# Side-chain swaps in a nanobody against a peptidase M15A domain protein

The nanobody covered a largely helical surface of a peptidase M15A C-terminal domain-containing protein from a marine sediment metagenome. At its centre lay an N-terminal helix bearing both hydrophobic and charged side chains, bordered by a second helix and by residues from strands and loops.

Target sequence: MTYLEFCLAIRELQMSARFSVTSWWRSPERNKKVGGVGNSWHLCGRGLDVIPDTDEDRAEILRLAPILDLEVINEGDHLHLEPKK

Starting nanobody: QVQLVESGGGVVQPGRSLRLSCAASGSIDSIYRMGWYRQAPGKQRELVASIFVVNGRTNYADSVKGRFTISRDNSKNTMYLQMNSLKPEDTAVYYCYALKVDDDGFSFSDIPVYWGQGTQVTVSS

Modelled complex:
């Protein structure tokens, strides 16, 4: 999944669910500071951390993201989105 | 400006087929993604199918996978949805949409969405 394809998938997700972005692009220095892995998708703009507006929005993100070829990971206080492997 | 015009909706019996068309006009050179949403009365809008313009890669909702096929005619700037084995549950207004991207450095929040006005599909005996 290219950067353009990732952005288009996230835009389509926004057409069905409401969420706030809490993290996207990180510098290498910021990524180390927040405990990110060395090969984080955030380092190339294809990693996105979001907080759904409602429980219904959360459920829709979990359902729709895999259909759009996105991996969704529950990190407790937010959801992490990245390309499927 | 992008204009999208849907056609091909109608009333059909269960098990029959329909083909929807979505013709794009206007500033279409930077359209990179097109697709179909549908909305049944009293239900939320749902993704049906979508296609990447450049490489033709497709995504389908689970409820239509294996029955519906999205395609695009490169020469006519027209997207199609072939709907086979139609069920009463497929009854909805079908909307085509397009995502336009004007440069390589964009954010996903800057991507405008263009919608058609919708075409009714009714599947009943």
């Amino acid at each position: 999944m290219t950067y353009l394809e990732f952005c288009l998938a996230i835009r389509e997700l926004q057409m069905s669910a409401r969420f706030s972005v809490t993290s996207w692009w990180r510098s290498p220095e910021r990524n180390k500071k927040v405990g990110g892995v060395g090969n984080s998708w955030h380092l190339c703009g294809r990693g996105l951390d979001v907080i759904p507006d409602t429980d219904e929005d959360r459920a829709e993100i979990l359902r729709l993201a895999p259909i759009l070829d996105l991996e969704v990971i529950n990190e407790g206080d937010h959801l992490h989105l990245e390309p499927k492997k | 400006q992008v204009q999208l015009v849907e056609s091909g909706g109608g009333v059909v019996q269960p098990g029959r087929s329909l083909r929807l068309s979505c013709a794009a006009s206007g500033s279409i050179d930077s359209i990179y993604r097109m697709g179909w949403y549908r909305q049944a009365p009293g239900k939320q809008r749902e993704l049906v199918a979508s296609i990447f313009v450049v490489n033709g890669r497709t995504n389908y909702a689970d409820s239509v996978k294996g029955r519906f096929t999205i395609s695009r005619d490169n020469s006519k700037n027209t997207m199609y949805l072939q709907m086979n084995s139609l069920k009463p549950e497929d009854t909805a207004v079908y909307y085509c949409y397009a995502l336009k991207v004007d440069d390589d450095g964009f954010s996903f929040s800057d991507i405008p969405v263009y919608w058609g006005q919708g075409t009714q599909v009714t599947v009943s005996s």

All structures and binding outcomes here were computed, with no measured affinities behind them. Numbering is sequential along each chain and follows no antibody scheme. Each trial modified the best design so far, called the working design.

## V113E

The binder's V113, in CDR3, rested against target R11 and M15. If V113E was introduced, the predicted verdict for binding was severe impairment. The variant could not be placed confidently on the target, so its contacts were uncertain. Burying a carboxylate beside M15 may have cost more than pairing with R11 could repay.

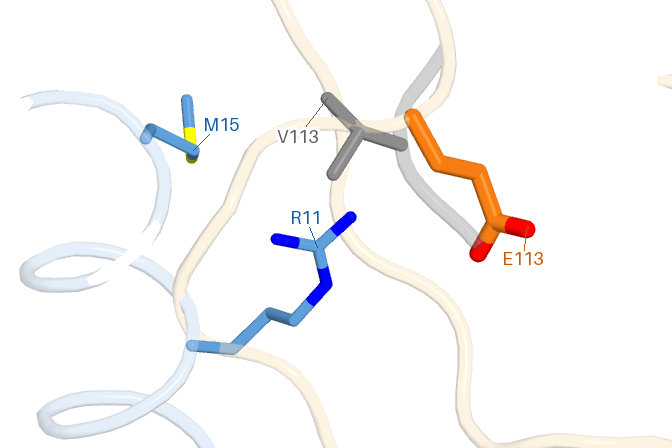
V113E overlaid on the earlier design's pose, with the old side chain gray, the new one orange and target R11 and M15 blue. Throughout, dashed lines are the polar contacts of just the one model drawn; the description keeps to bonds found in a majority of the models.

## F106G

F106 in CDR3 lay against target L4 and C7, and its backbone hydrogen-bonded to Y3. Following F106G, the modelled complex showed essentially unchanged binding, and F106 stayed. Glycine only grazed target Y3 and W24; binder S107 lost contact with W24, while S109 gained a hydrogen bond to target Q14. Adjustment of the loop may have offset the missing ring.

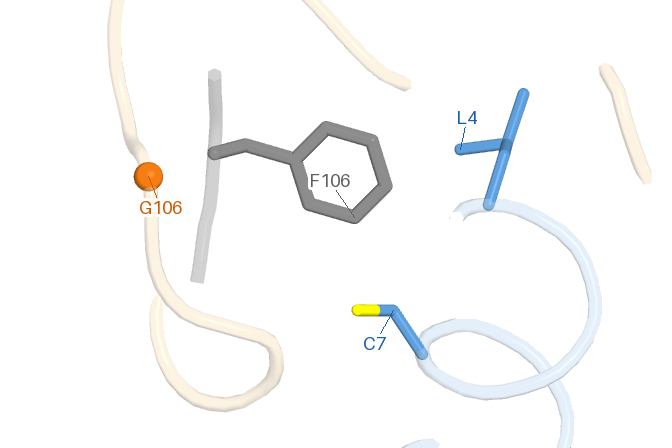
F106G beside target L4 and C7.

## Y32K

Y32 in CDR1 touched target L4. For the binder in complex with the target, Y32K was predicted to enhance affinity, and it entered the working design. Lysine reached both L4 and L8, suggesting that its flexible hydrocarbon stem fitted along these leucines better than a rigid ring.

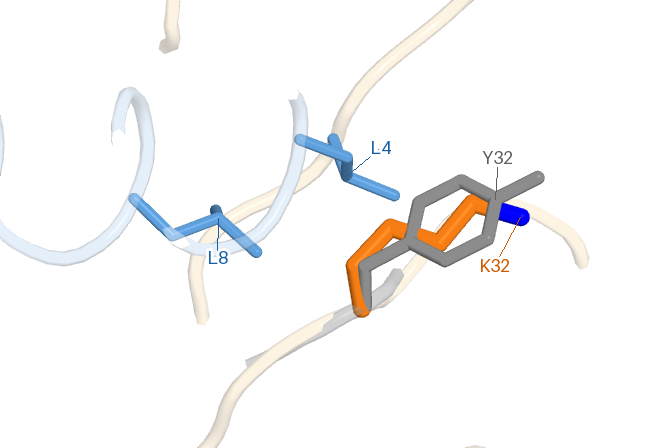
Y32K beside target L4 and L8.

## S50R

In the working design, S50 of CDR2 made only marginal contact with target E12. The S50R variant was predicted to bind more strongly and was carried forward. Arginine formed salt bridges with target E12 and D69, lay against L68 and hydrogen-bonded to its backbone. Its reach and positive charge probably suited this acidic region, although neighbouring contacts also shifted.

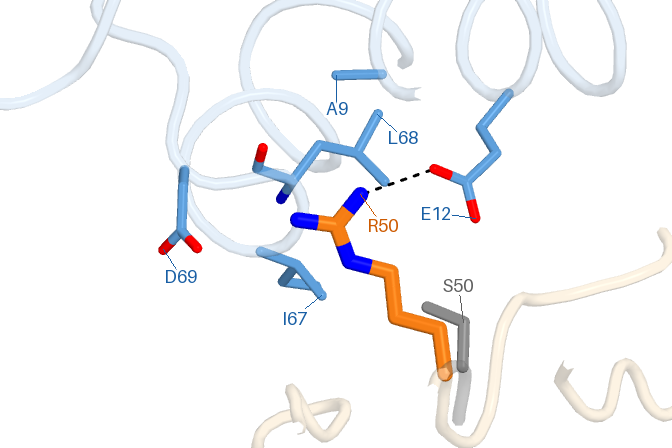
S50R among target A9, E12, I67, L68 and D69.

## N59M

N59 in CDR2 hydrogen-bonded to target D69 and the backbone of I67. With N59M introduced, the computed verdict was impaired binding, and the swap was dropped. Methionine touched D69 but made neither bond, which likely explained the loss.

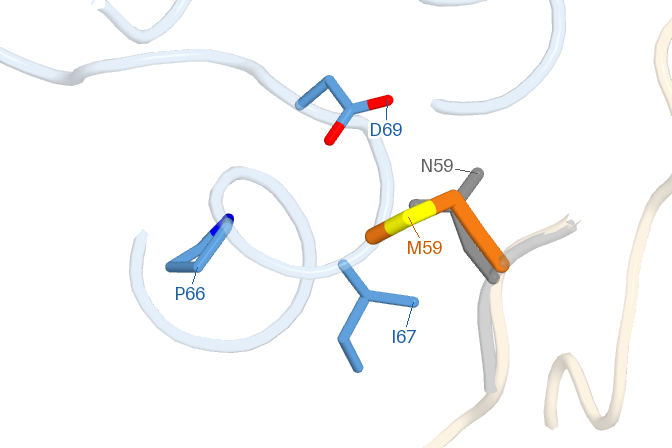
N59M near target P66, I67 and D69.

## R33K

R33 in CDR1 contacted target L8 and formed a salt bridge with E12. Following R33K, the complex showed greatly impaired predicted binding, so arginine stayed. Lysine kept both interactions, leaving the result unexplained locally. Losses elsewhere, including the bridge from binder R50 to target D69, may have contributed.

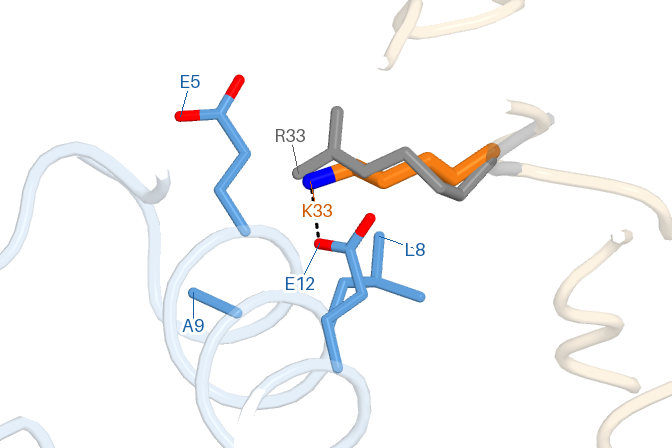
R33K among target E5, L8, A9 and E12.

## R33L+V113I

This trial changed both R33, which sat against target L8 and E12, and V113, which met R11 and M15. In the modelled complex, R33L+V113I was an affinity-enhancing change, and both swaps joined the working design. L33 retained the packing without the salt bridge, and I113 kept valine's partners. Better hydrophobic fit was plausible, but neither swap could be credited alone. Binder R50 lost its bridge to D69 here too, so that loss alone was unlikely to explain R33K.

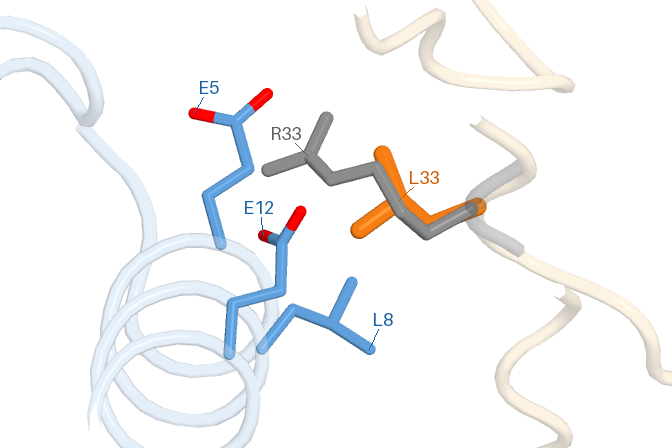
R33L beside target E5, L8 and E12.

## N59L+Y97K

Binder N59 hydrogen-bonded to target I67 and D69, while Y97 in CDR3 hydrogen-bonded to E12 and leaned on E12 and M15. The N59L+Y97K variant was expected to bind far less strongly and was discarded. L59 touched L68 and D69 without hydrogen bonds, and K97 formed a salt bridge with E12 while still meeting M15. The new charge pair apparently could not replace the lost bonds and ring packing.

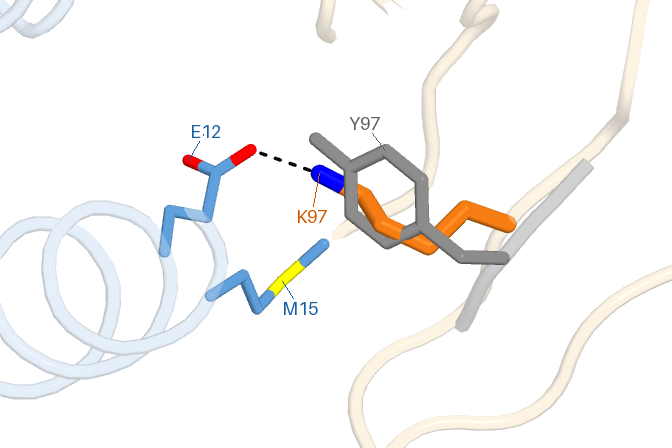
Y97K beside target E12 and M15.

## R50I

Binder R50 linked target E12, through a salt bridge, to the backbone of L68. If R50I was introduced, the predicted verdict was a large impairment of binding, so R50 remained. Isoleucine only brushed I67 and L68. Framework residues Y37 and L47 picked up contacts with E12, but these seemingly could not make up for arginine's charge and reach.

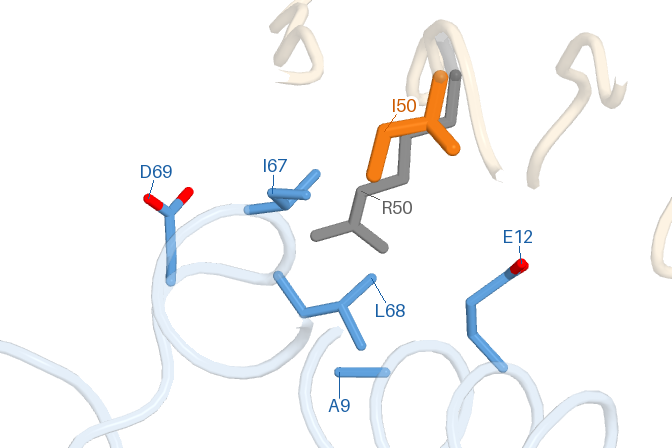
R50I among target A9, E12, I67, L68 and D69.

## K32R+L33F

Binder K32 lay along target L4 and L8, and L33 along L8 and E12. Following K32R+L33F, predicted binding was much weaker, and neither swap was kept. Both new residues retained those partners, but binder F52 lost target L8 and S109 lost its bond to Q14. The phenyl ring may have crowded the site, although its effect was not isolated.

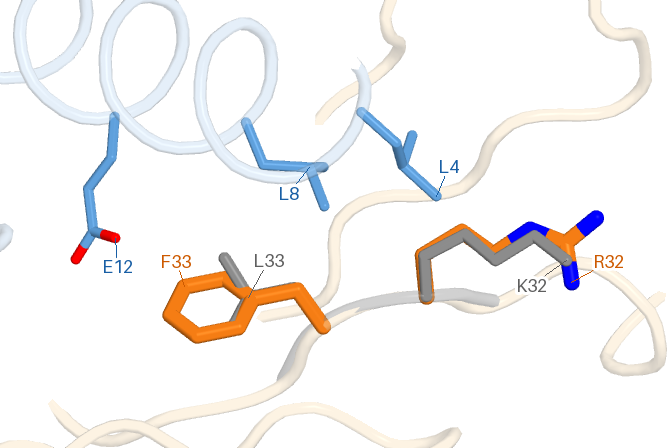
K32R+L33F beside target L4, L8 and E12.

## I111P

I111 in CDR3 nestled against target C7, L8 and R11, with a backbone hydrogen bond to R11. For the bound nanobody, I111P was computed to reduce affinity and was set aside. Proline preserved the bond but no longer reached C7, and binder K32 and F108 also lost some packing. A shorter, more constrained residue probably fitted the helix less well.

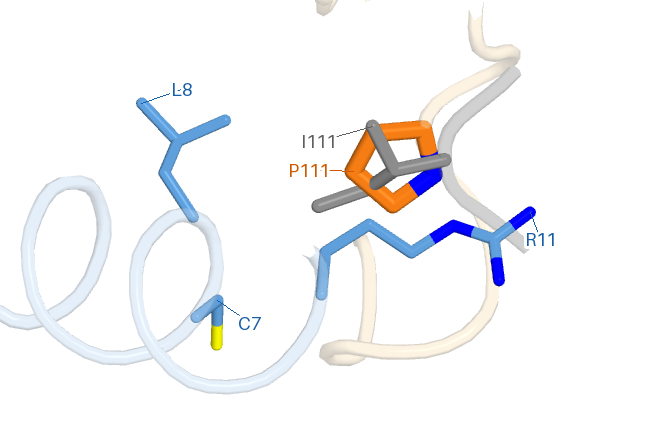
I111P against target C7, L8 and R11.

## R50S

R50S restored the original serine in place of the arginine that engaged target E12 and L68. By prediction, the variant bound less strongly, and R50 was retained. Serine hydrogen-bonded to E12 but did not reach L68, and binder N59 lost its bonds to I67 and D69. Arginine may therefore also have helped to seat its neighbours.

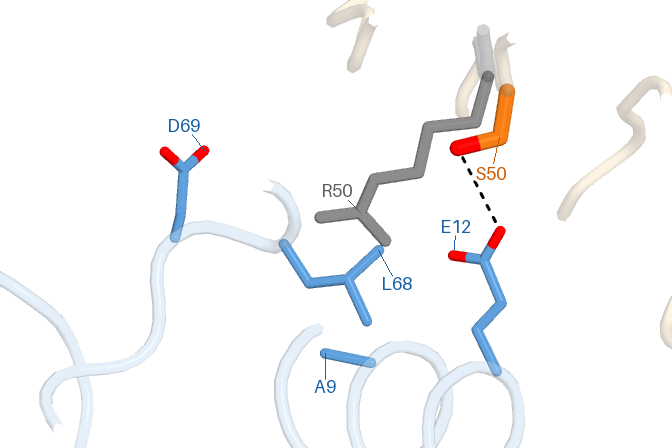
R50S among target A9, E12, L68 and D69.

## N59V

The binder's N59 bonded to target D69 and the I67 backbone. With N59V introduced, the modelled verdict for binding was impairment, and asparagine stayed. Valine rested on I67 without hydrogen bonding, and binder R50 lost its hold on target L68. As with methionine, a nonpolar group seemed a poor substitute for the amide.

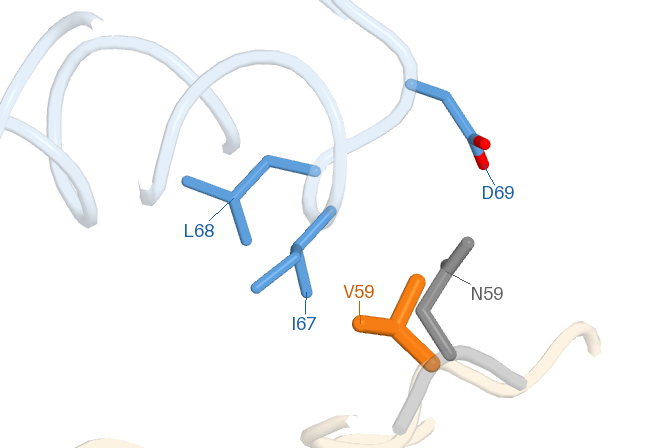
N59V near target I67, L68 and D69.

## Y97K+S107M

Within CDR3, Y97 contacted target E12 and M15, and S107 touched W24. Following Y97K+S107M, the computed complex showed impaired binding, and the pair was dropped. K97 formed a salt bridge with E12 and kept M15, while M107 still met W24. As in the earlier trial containing Y97K, binder K32 lost target L8 and Y37 lost its bond to S16, which hinted at lysine as the cause without isolating it.

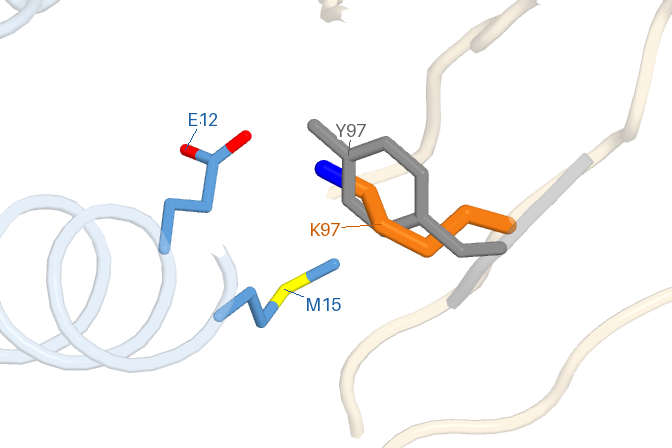
Y97K with target E12 and M15.

## R50V

R50V replaced the binder arginine spanning target E12 and L68. In the complex, it was predicted to reduce affinity sharply and was not adopted. Like isoleucine, valine scarcely reached I67 and L68. Both fared worse than serine, perhaps because they offered E12 no polar partner at this position.

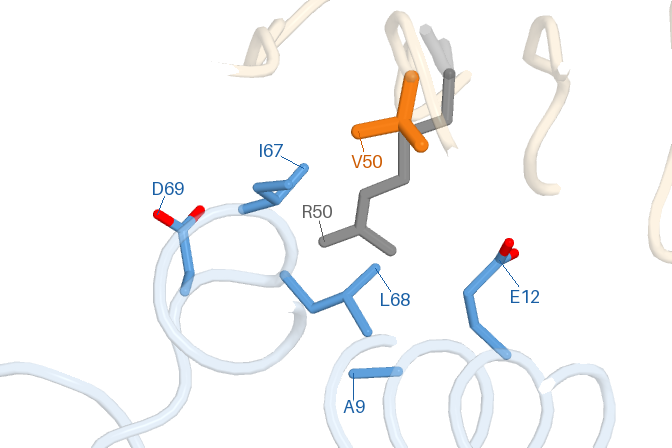
R50V among target A9, E12, I67, L68 and D69.

## L33Y

Binder L33 sat against target L8 and E12. The L33Y variant was predicted to bind far less strongly, so leucine remained. Tyrosine added hydrogen bonds to E12 and the L8 backbone, yet binder F52 lost L8, as it had with K32R+L33F. An aromatic ring was probably too bulky here, despite the added bonds.

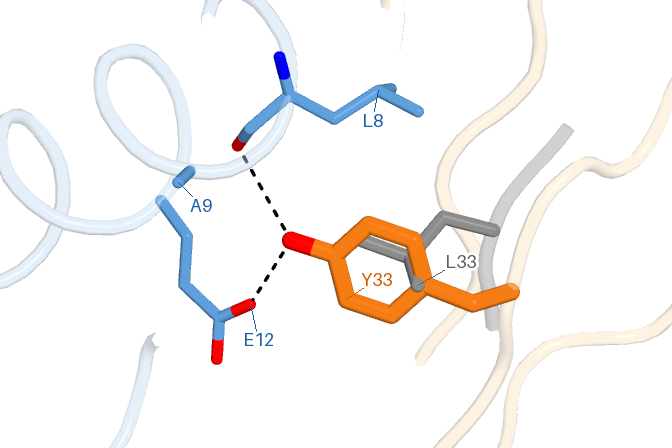
L33Y beside target L8, A9 and E12.

## L33D+Y97H

Binder L33 and Y97 both touched target E12, with L33 also meeting L8 and Y97 meeting M15. If L33D+Y97H was introduced, the computed verdict was severely impaired binding, and the working design stood. H97 kept tyrosine's contacts, whereas D33 placed a negative charge close to E12. Repulsion was a likely cause, though the swaps were not tested separately.

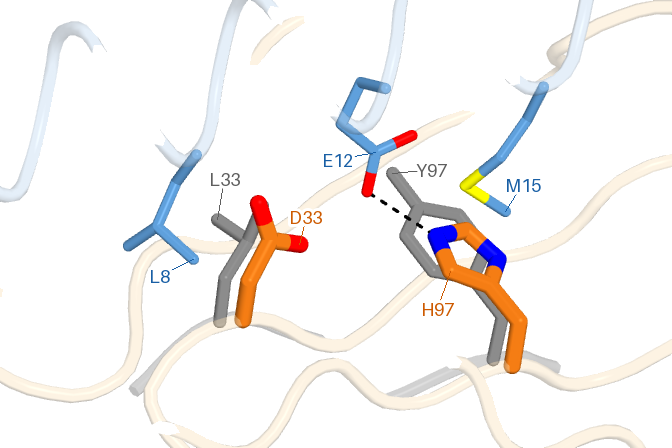
L33D+Y97H among target L8, E12 and M15.

## The final design: Y32K+R33L+S50R+V113I

The best design overall carried Y32K+R33L+S50R+V113I. It was predicted to bind far better than the starting nanobody, with a confidently modelled interface.

Final sequence: QVQLVESGGGVVQPGRSLRLSCAASGSIDSIKLMGWYRQAPGKQRELVARIFVVNGRTNYADSVKGRFTISRDNSKNTMYLQMNSLKPEDTAVYYCYALKVDDDGFSFSDIPIYWGQGTQVTVSS

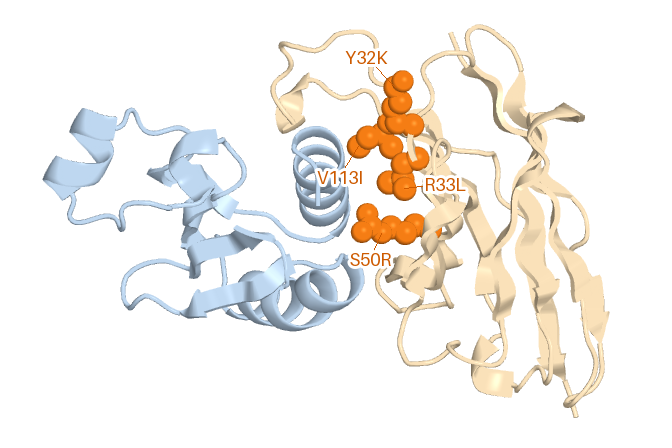
The final complex, with the target pale blue, the binder pale orange and the side chains of Y32K+R33L+S50R+V113I as orange spheres.

The predictions favored aliphatic packing along the target's N-terminal helix: the stem of binder K32 on L4 and L8, and I111 on C7, L8 and R11. Binder L33, on L8 and E12, and I113, on R11 and M15, were favored as a pair. Binder F108 made broad contact with target C7, I10, Q14, V21, W24 and L48 but was never varied, whereas the F106 ring appeared dispensable.

Around target E12 and I67 to D69, the predictions favored polar partners: a long, positive arginine at binder position 50 and a hydrogen-bonding asparagine at 59. Tyrosine at 97 also belonged to this group, though it was changed only alongside other swaps. They argued against nonpolar residues at 50 or 59, glutamate at 113, proline at 111, and lysine, aromatic rings or probably aspartate at 33.